# Substitutions in a minibinder against a bacterial acylphosphatase-like domain-containing protein

The target was a bacterial acylphosphatase-like domain-containing protein.

Target sequence: MNKCLRITMKATFPDNFLIVFIQKQAKKFDLEGTAQLDDKDPKMIKIAVCGKGDSLDDFIDAIYSGTKGFELHDLEIEPFLKEKEYRQVFRIIE

Starting binder: MSLEERVREVIERYKRNRDASIRFLIIYFRNVIEFSKSDWWDVESRIRFLRRRLRFLKRRLAATPDSDEELRSILRLHIEYLESELREAERRAR

Here is the predicted structure of the unmutated complex.
Amino acid sequence: MNKCLRITMKATFPDNFLIVFIQKQAKKFDLEGTAQLDDKDPKMIKIAVCGKGDSLDDFIDAIYSGTKGFELHDLEIEPFLKEKEYRQVFRIIE
Amino acid sequence: MSLEERVREVIERYKRNRDASIRFLIIYFRNVIEFSKSDWWDVESRIRFLRRRLRFLKRRLAATPDSDEELRSILRLHIEYLESELREAERRAR
């Protein structure tokens, strides 16, 4: 059974952060889902991520550790049970 | 005042604090408390999660200068809270 998180993040981040960091970490931990910038707030990132619970915890740890140029302003995590098929890939939505 | 009430009071007091280290920890701790209480976890995965969060906070405390009494006080309170939660979770697992 796959567990899922809906993550809303407000932050300062470097160029290509969603691809270079978020997608990279999700692939590293064998997670599927999506990430996108909010349509209205360019500092807000919305993530839906699913996988094993321990892998999700590792993913969250990676976010807290961050990368150069990343400063977390706010983070909200909402657990949910998987309703969508993400086809075992983590995609960035533009 | 209960331990949980003390923790929530500290979160409210510091959530808009200008010190980046304090603000980061408040974001971290608020999310840990809320996430740990969801019914997303089974017994064993919740115990592993709490242990990992305690390890993170204890390392952060060890790395915090003794002269930074305010930050150390915040860390100690949150460590105390999570240790209480962990002991309760471990008791229920027996």

All structures and binding effects below are computational predictions, not experimental measurements.

## F35L/R52K

Predicted binding was much stronger with F35L/R52K than for the starting binder. In binder helix 2, F35 had rested against target L5 and P79, while the smaller leucine kept only P79. In helix 3, lysine retained the salt bridges to target D57 and D58 but gave up D61. Binder N31 gained a hydrogen bond to target Y64, and binder E34 settled against target I77 and P79. Helix 2 may have seated better, though neither substitution was tested alone. This design became the incumbent.

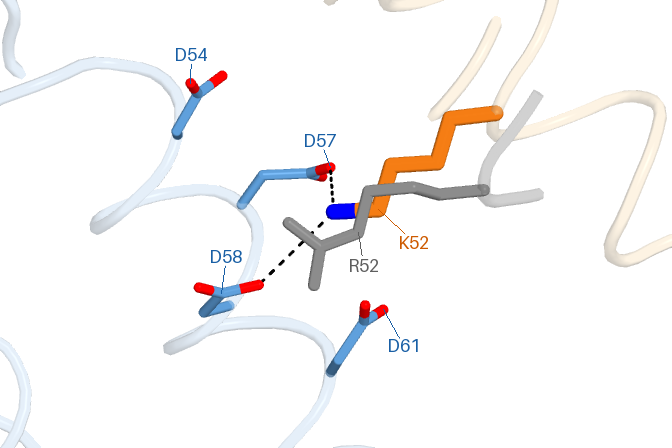
R52K beside target D54, D57, D58 and D61, with the old side chain gray, the new one orange and target residues blue. Each close-up shows one of several predicted models, with close polar atoms joined by dashes; a bond that most other predictions lack is treated as absent in the text.

## Y28M/R30K/D66G

Y28M/R30K/D66G was predicted to be neutral, so the incumbent stayed. In helix 2, methionine lay against target Y64 as tyrosine had. Binder R30 had paired with target D74 and hydrogen-bonded to the target's L75 backbone; lysine kept D74 but traded the backbone bond for a salt bridge to target E76. Binder loop position 66 made no lasting contact either way.

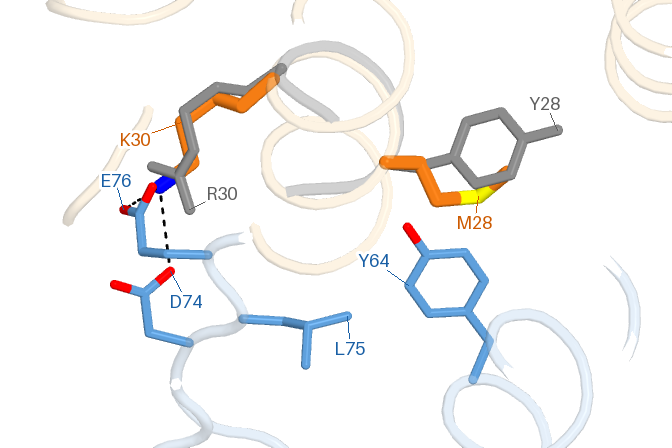
R30K and Y28M with target Y64, D74, L75 and E76.

## Y28M/N31T/E34T

Y28M/N31T/E34T, all in helix 2, gave stronger predicted binding. Binder M28 again met target Y64. Binder N31 had hydrogen-bonded to target Y64 and the L75 backbone, whereas threonine dropped those bonds, stayed against target I77 and added I60. Binder T34 preserved the contacts with target I77 and P79. Threonine's compact, partly nonpolar side chain may suit this hydrophobic patch, but the gain belonged to the set. All three were carried into the new incumbent.

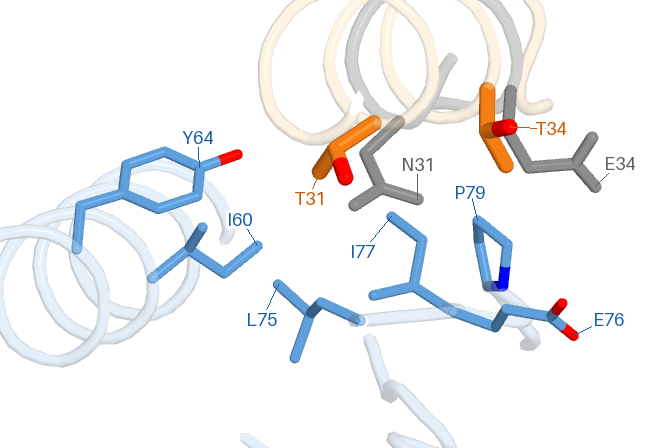
N31T and E34T near target I60, Y64, L75, I77 and P79.

## D39Q/W41Y/K52R

Predicted binding became much weaker with D39Q/W41Y/K52R. In the binder loop between helices 2 and 3, glutamine lost aspartate's contact with target L81, and tyrosine replaced tryptophan's packing on target G53 with a hydrogen bond to target D57. Arginine at binder position 52 bridged to target D58 and D61 but no longer to D57. Binder W40 also lost its hydrogen bond to the target's C4 backbone, so a disturbed loop was one possible cause.

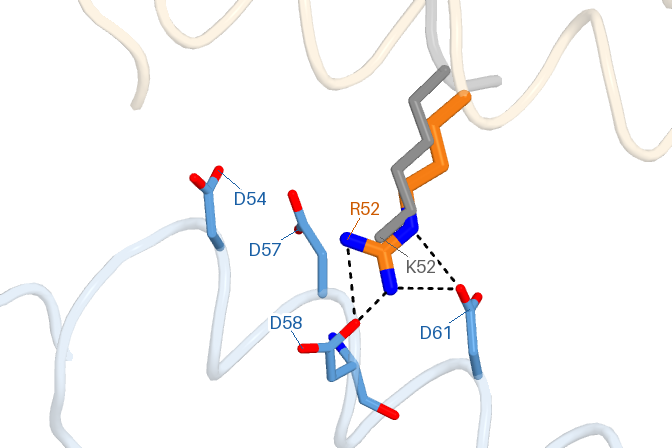
K52R among target D54, D57, D58 and D61.

## R30V/R48I

R30V/R48I was expected to hurt badly. Valine could supply neither binder R30's salt bridge to target D74 nor its bond to the target's L75 backbone. In helix 3, isoleucine only grazed target D54, which R48 had paired with. Both substitutions removed positive charge facing an acidic surface, and their separate costs were unresolved.

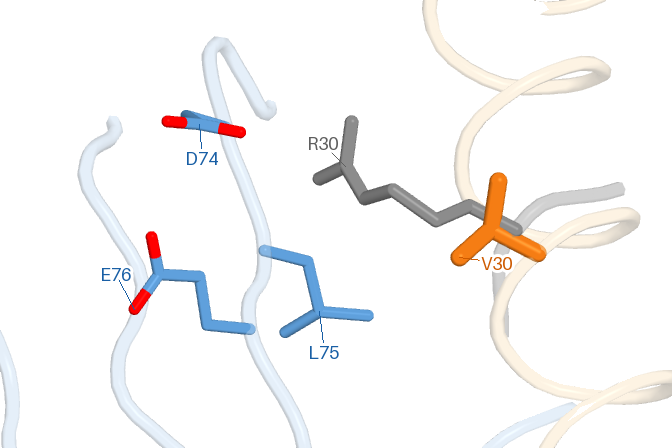
R30V opposite target D74, L75 and E76.

## W40V

On its own, W40V was predicted to be strongly deleterious. The binder's loop tryptophan had touched target K3, C4, L5, G53, L56 and P79, with hydrogen bonds to the target backbone at C4 and F80. Valine kept just the P79 packing and a bond from its own backbone to K3. It was probably too small to fill a pocket that suited a broad indole ring.

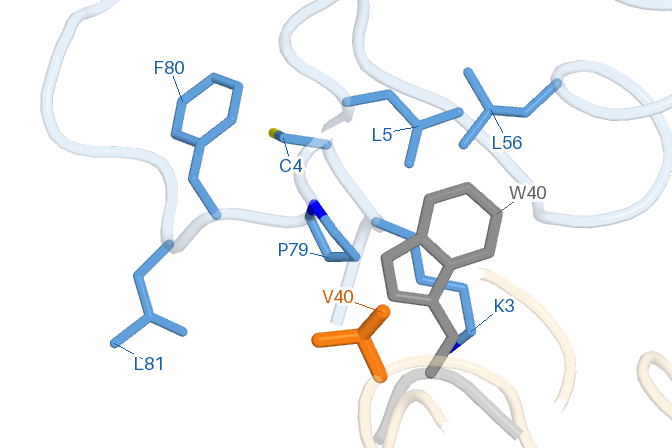
W40V with target K3, C4, L5, L56, P79, F80 and L81.

## I27Y/R48W

I27Y/R48W left predicted binding far weaker. In helix 2, I27 had fitted against target L72, D74 and L75. Tyrosine gave up L75 but reached target Y64 and H73, forming new hydrogen bonds. Binder W48 scarcely met target D54, losing the salt bridge, and binder W40 lost its bond to the target's C4 backbone. The added contacts evidently did not make up for the rest.

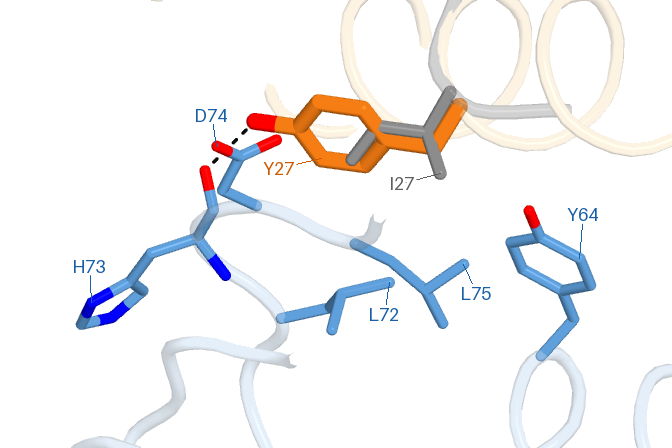
I27Y alongside target Y64, L72, H73, D74 and L75.

## R30K

R30K alone was predicted to weaken binding. As before, lysine paired with target D74 and E76 but missed the L75 backbone. Binder W40's bonds to the target's C4 and F80 backbone disappeared too. Arginine's guanidinium group can engage a carboxylate and a backbone carbonyl together, which may have mattered here. The earlier neutral design containing R30K had different accompanying residues, so the cost appeared to depend on context.

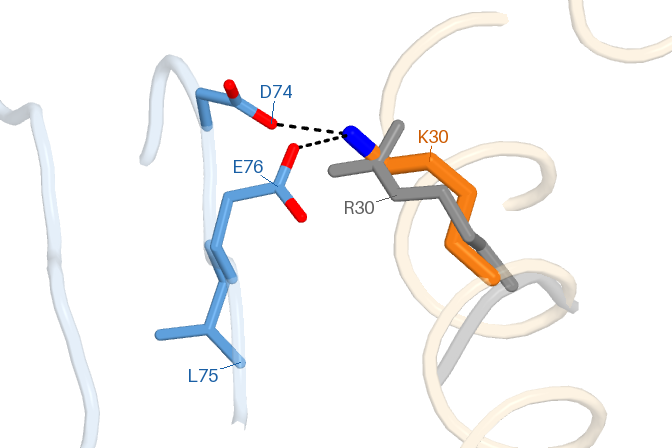
R30K facing target D74, L75 and E76.

## W40A/K52R/R53K

W40A/K52R/R53K was expected to hurt considerably. Alanine merely brushed target K3, P79 and L81, leaving the tryptophan's pocket largely empty. In helix 3, K53 kept arginine's salt bridges to target D57 and D61, while binder R52 paired with D57 and D58, lost D61 and reached the target's D54 backbone. Given the W40V result, the missing tryptophan was the likeliest cause.

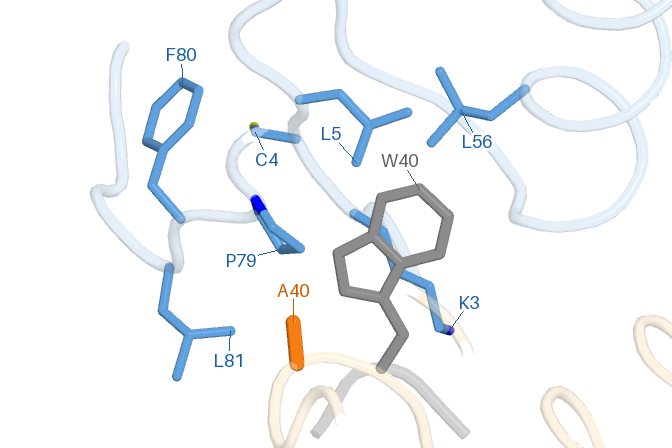
W40A with target K3, C4, L5, L56, P79, F80 and L81.

## L35E

The single substitution L35E made predicted binding much weaker. In the incumbent, this helix 2 leucine lay against target I77. Glutamate instead touched target I60 and brought its negative charge close to target D57. Repulsion, together with the cost of placing a carboxylate against a hydrophobic patch, plausibly explained the drop.

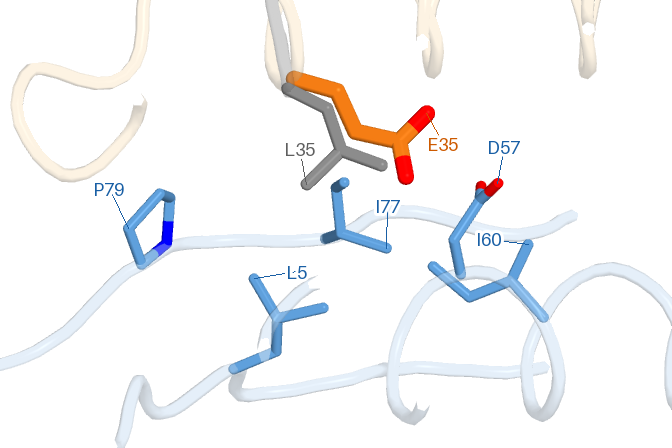
L35E near target L5, D57, I60, I77 and P79.

## F24M/M28F/R48Q

F24M/M28F/R48Q left predicted binding essentially unchanged and was not kept. Both helix 2 positions still packed against target Y64, with binder M24 also reaching target L72. Glutamine lost binder R48's salt bridge to target D54, while binder R60 gained a hydrogen bond to target Y64. This suggested that the D54 pairing was dispensable, although the other changes could have masked a cost.

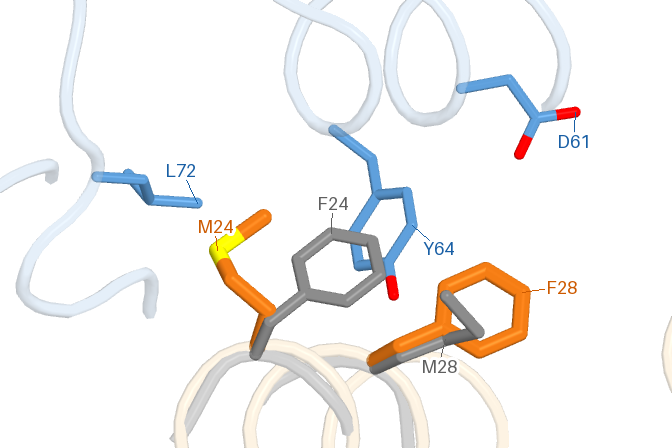
F24M and M28F around target D61, Y64 and L72.

## K52F

K52F was predicted to be severely deleterious. Binder K52 had formed salt bridges with target D57, D58 and D61. With phenylalanine, no reliable bound arrangement emerged, so there were no new contacts to interpret. An uncharged aromatic ring was presumably a poor partner for clustered aspartates.

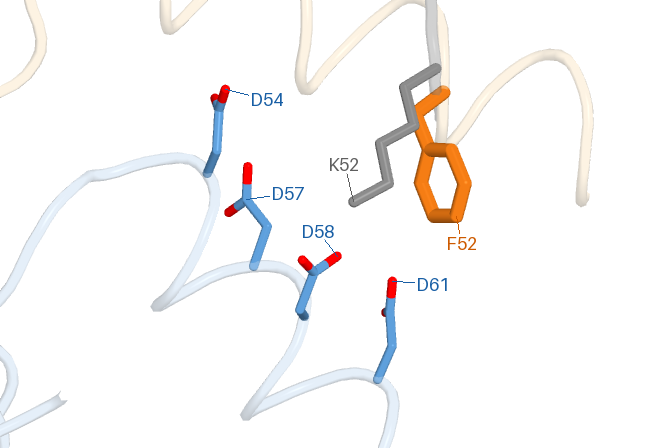
K52F at target D54, D57, D58 and D61.

## M28Y/S38H

Predicted binding fell sharply with M28Y/S38H. The restored binder tyrosine still met target Y64, and the loop histidine touched target P79 as serine had. Nearby, however, binder W40 lost both its packing and its hydrogen bond with target C4. Histidine may have crowded the loop, but the substitutions' own contacts did not explain the result.

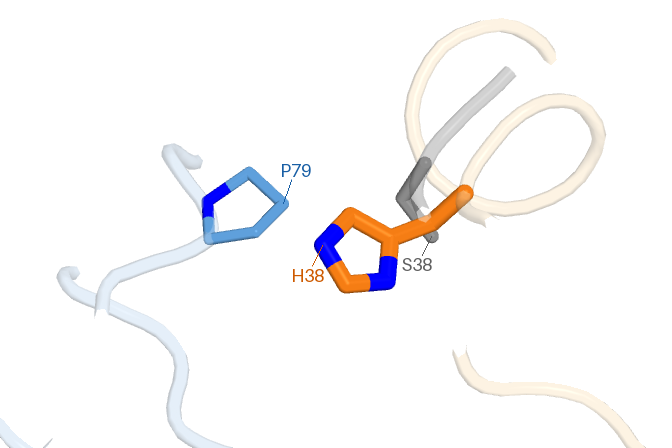
S38H next to target P79.

## V32T

V32T was predicted to be beneficial and became the incumbent. Neither valine nor the similarly shaped, more polar threonine made sustained target contact from this helix 2 position, and binder T31 lost its contact with target I60. The contacts offered no explanation for the gain; an indirect effect within the binder was possible.

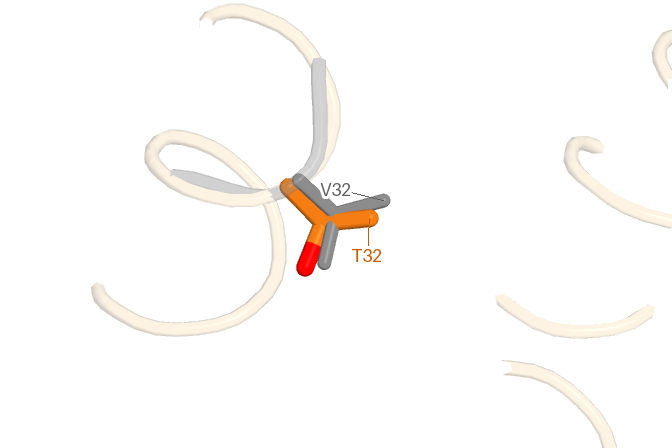
V32T, with no target residue close enough to be drawn.

## W40V/F49M

Against the new incumbent, W40V/F49M gave weaker predicted binding. Valine touched only target K3 and P79, giving up the rest of the pocket and the bonds to the target's C4 and F80 backbone. In helix 3, methionine lay against target D57 as phenylalanine had. Binder W41 gained a bond to the target's G53 backbone, apparently too little to replace W40.

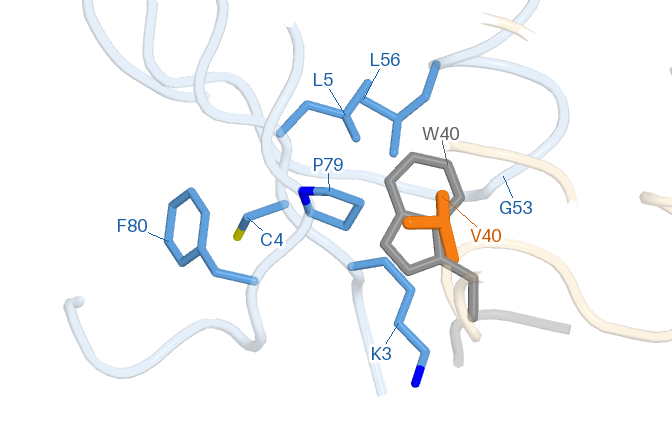
W40V with target K3, C4, L5, G53, L56, P79 and F80.

## R30K/W41L

R30K/W41L was expected to hurt substantially. Lysine again exchanged the bond to the target's L75 backbone for pairing with target E76. Leucine kept binder W41's contact with target G53, but binder T34 came away from target I77 and P79, and binder D39 from target L81. The drop exceeded that for R30K alone, hinting at a role for W41, though the incumbents differed.

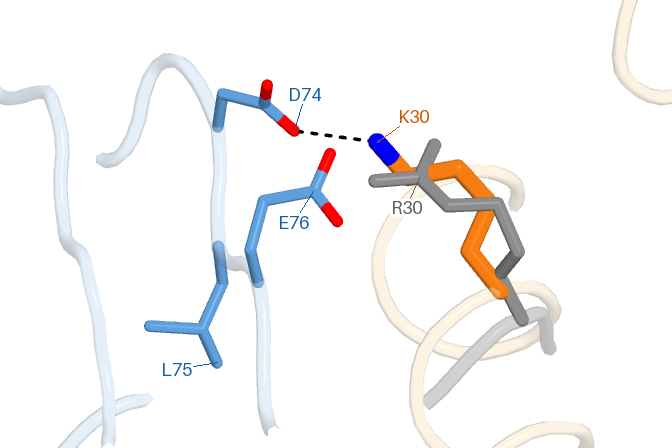
R30K beside target D74, L75 and E76.

## R30K/W40V/T64N

Predicted binding was weaker for R30K/W40V/T64N, and the incumbent stood. Binder K30 paired with target D74 and E76 without the backbone bond, and binder V40 touched only target K3. Binder loop position 64 stayed clear of the target. The first two substitutions had each been predicted to hurt alone; the contacts did not show why this combination cost less than W40V had by itself.

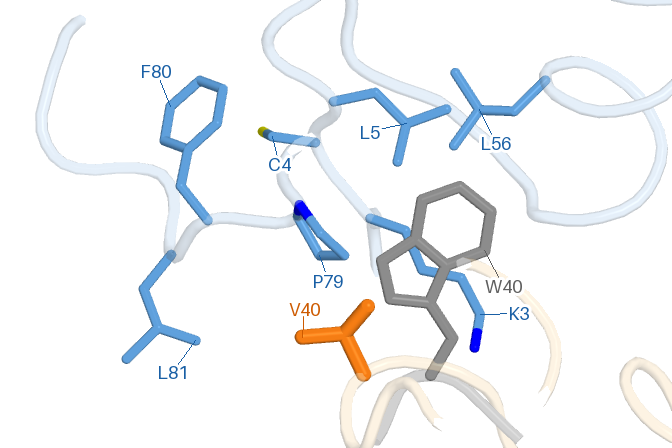
W40V near target K3, C4, L5, L56, P79, F80 and L81.

## What this target wants from a binder

The best design carried Y28M/N31T/V32T/E34T/F35L/R52K. Its predicted binding was much stronger than the starting binder's, and its interface was modelled with confidence.

Final binder: MSLEERVREVIERYKRNRDASIRFLIIMFRTTITLSKSDWWDVESRIRFLRKRLRFLKRRLAATPDSDEELRSILRLHIEYLESELREAERRAR

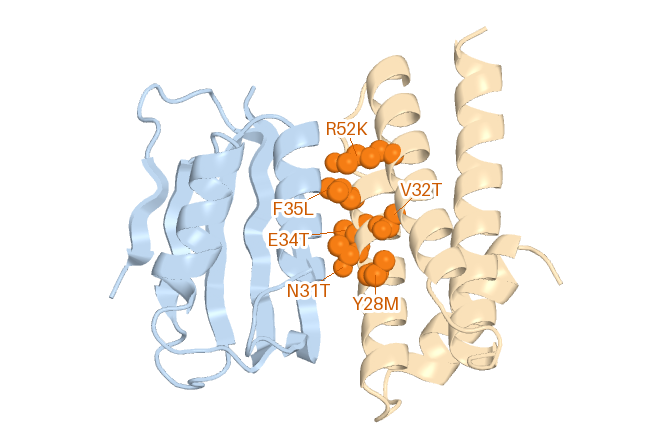
The final complex, with the target pale blue, the binder pale orange and side chains that differ from the start as orange spheres.

The predictions favored tryptophan at binder position 40, filling the pocket around target K3, C4, L5, G53, L56 and P79 and bonding to the target backbone. Every design with a smaller residue there lost ground. Designs altering the neighboring S38, D39 or W41 did too, although those substitutions were never isolated.

The target's acidic surface called for positive charge in the models: binder K52 and R53 facing target D57, D58 and D61, and binder R30 facing target D74, where arginine also reached the L75 backbone. Binder R48's pairing with target D54 seemed less essential.

Along helix 2, the predictions favored compact, uncharged residues against target I77 and P79, as supplied by binder T31, T34 and L35, with binder I27 against target L72 and L75. Binder positions 24 and 28 accepted either aromatic or methionine packing on target Y64, and threonine was preferred at 32 for reasons that remained unclear. The clearest things to avoid were a small side chain at binder position 40, negative charge at 35 and an uncharged aromatic at 52.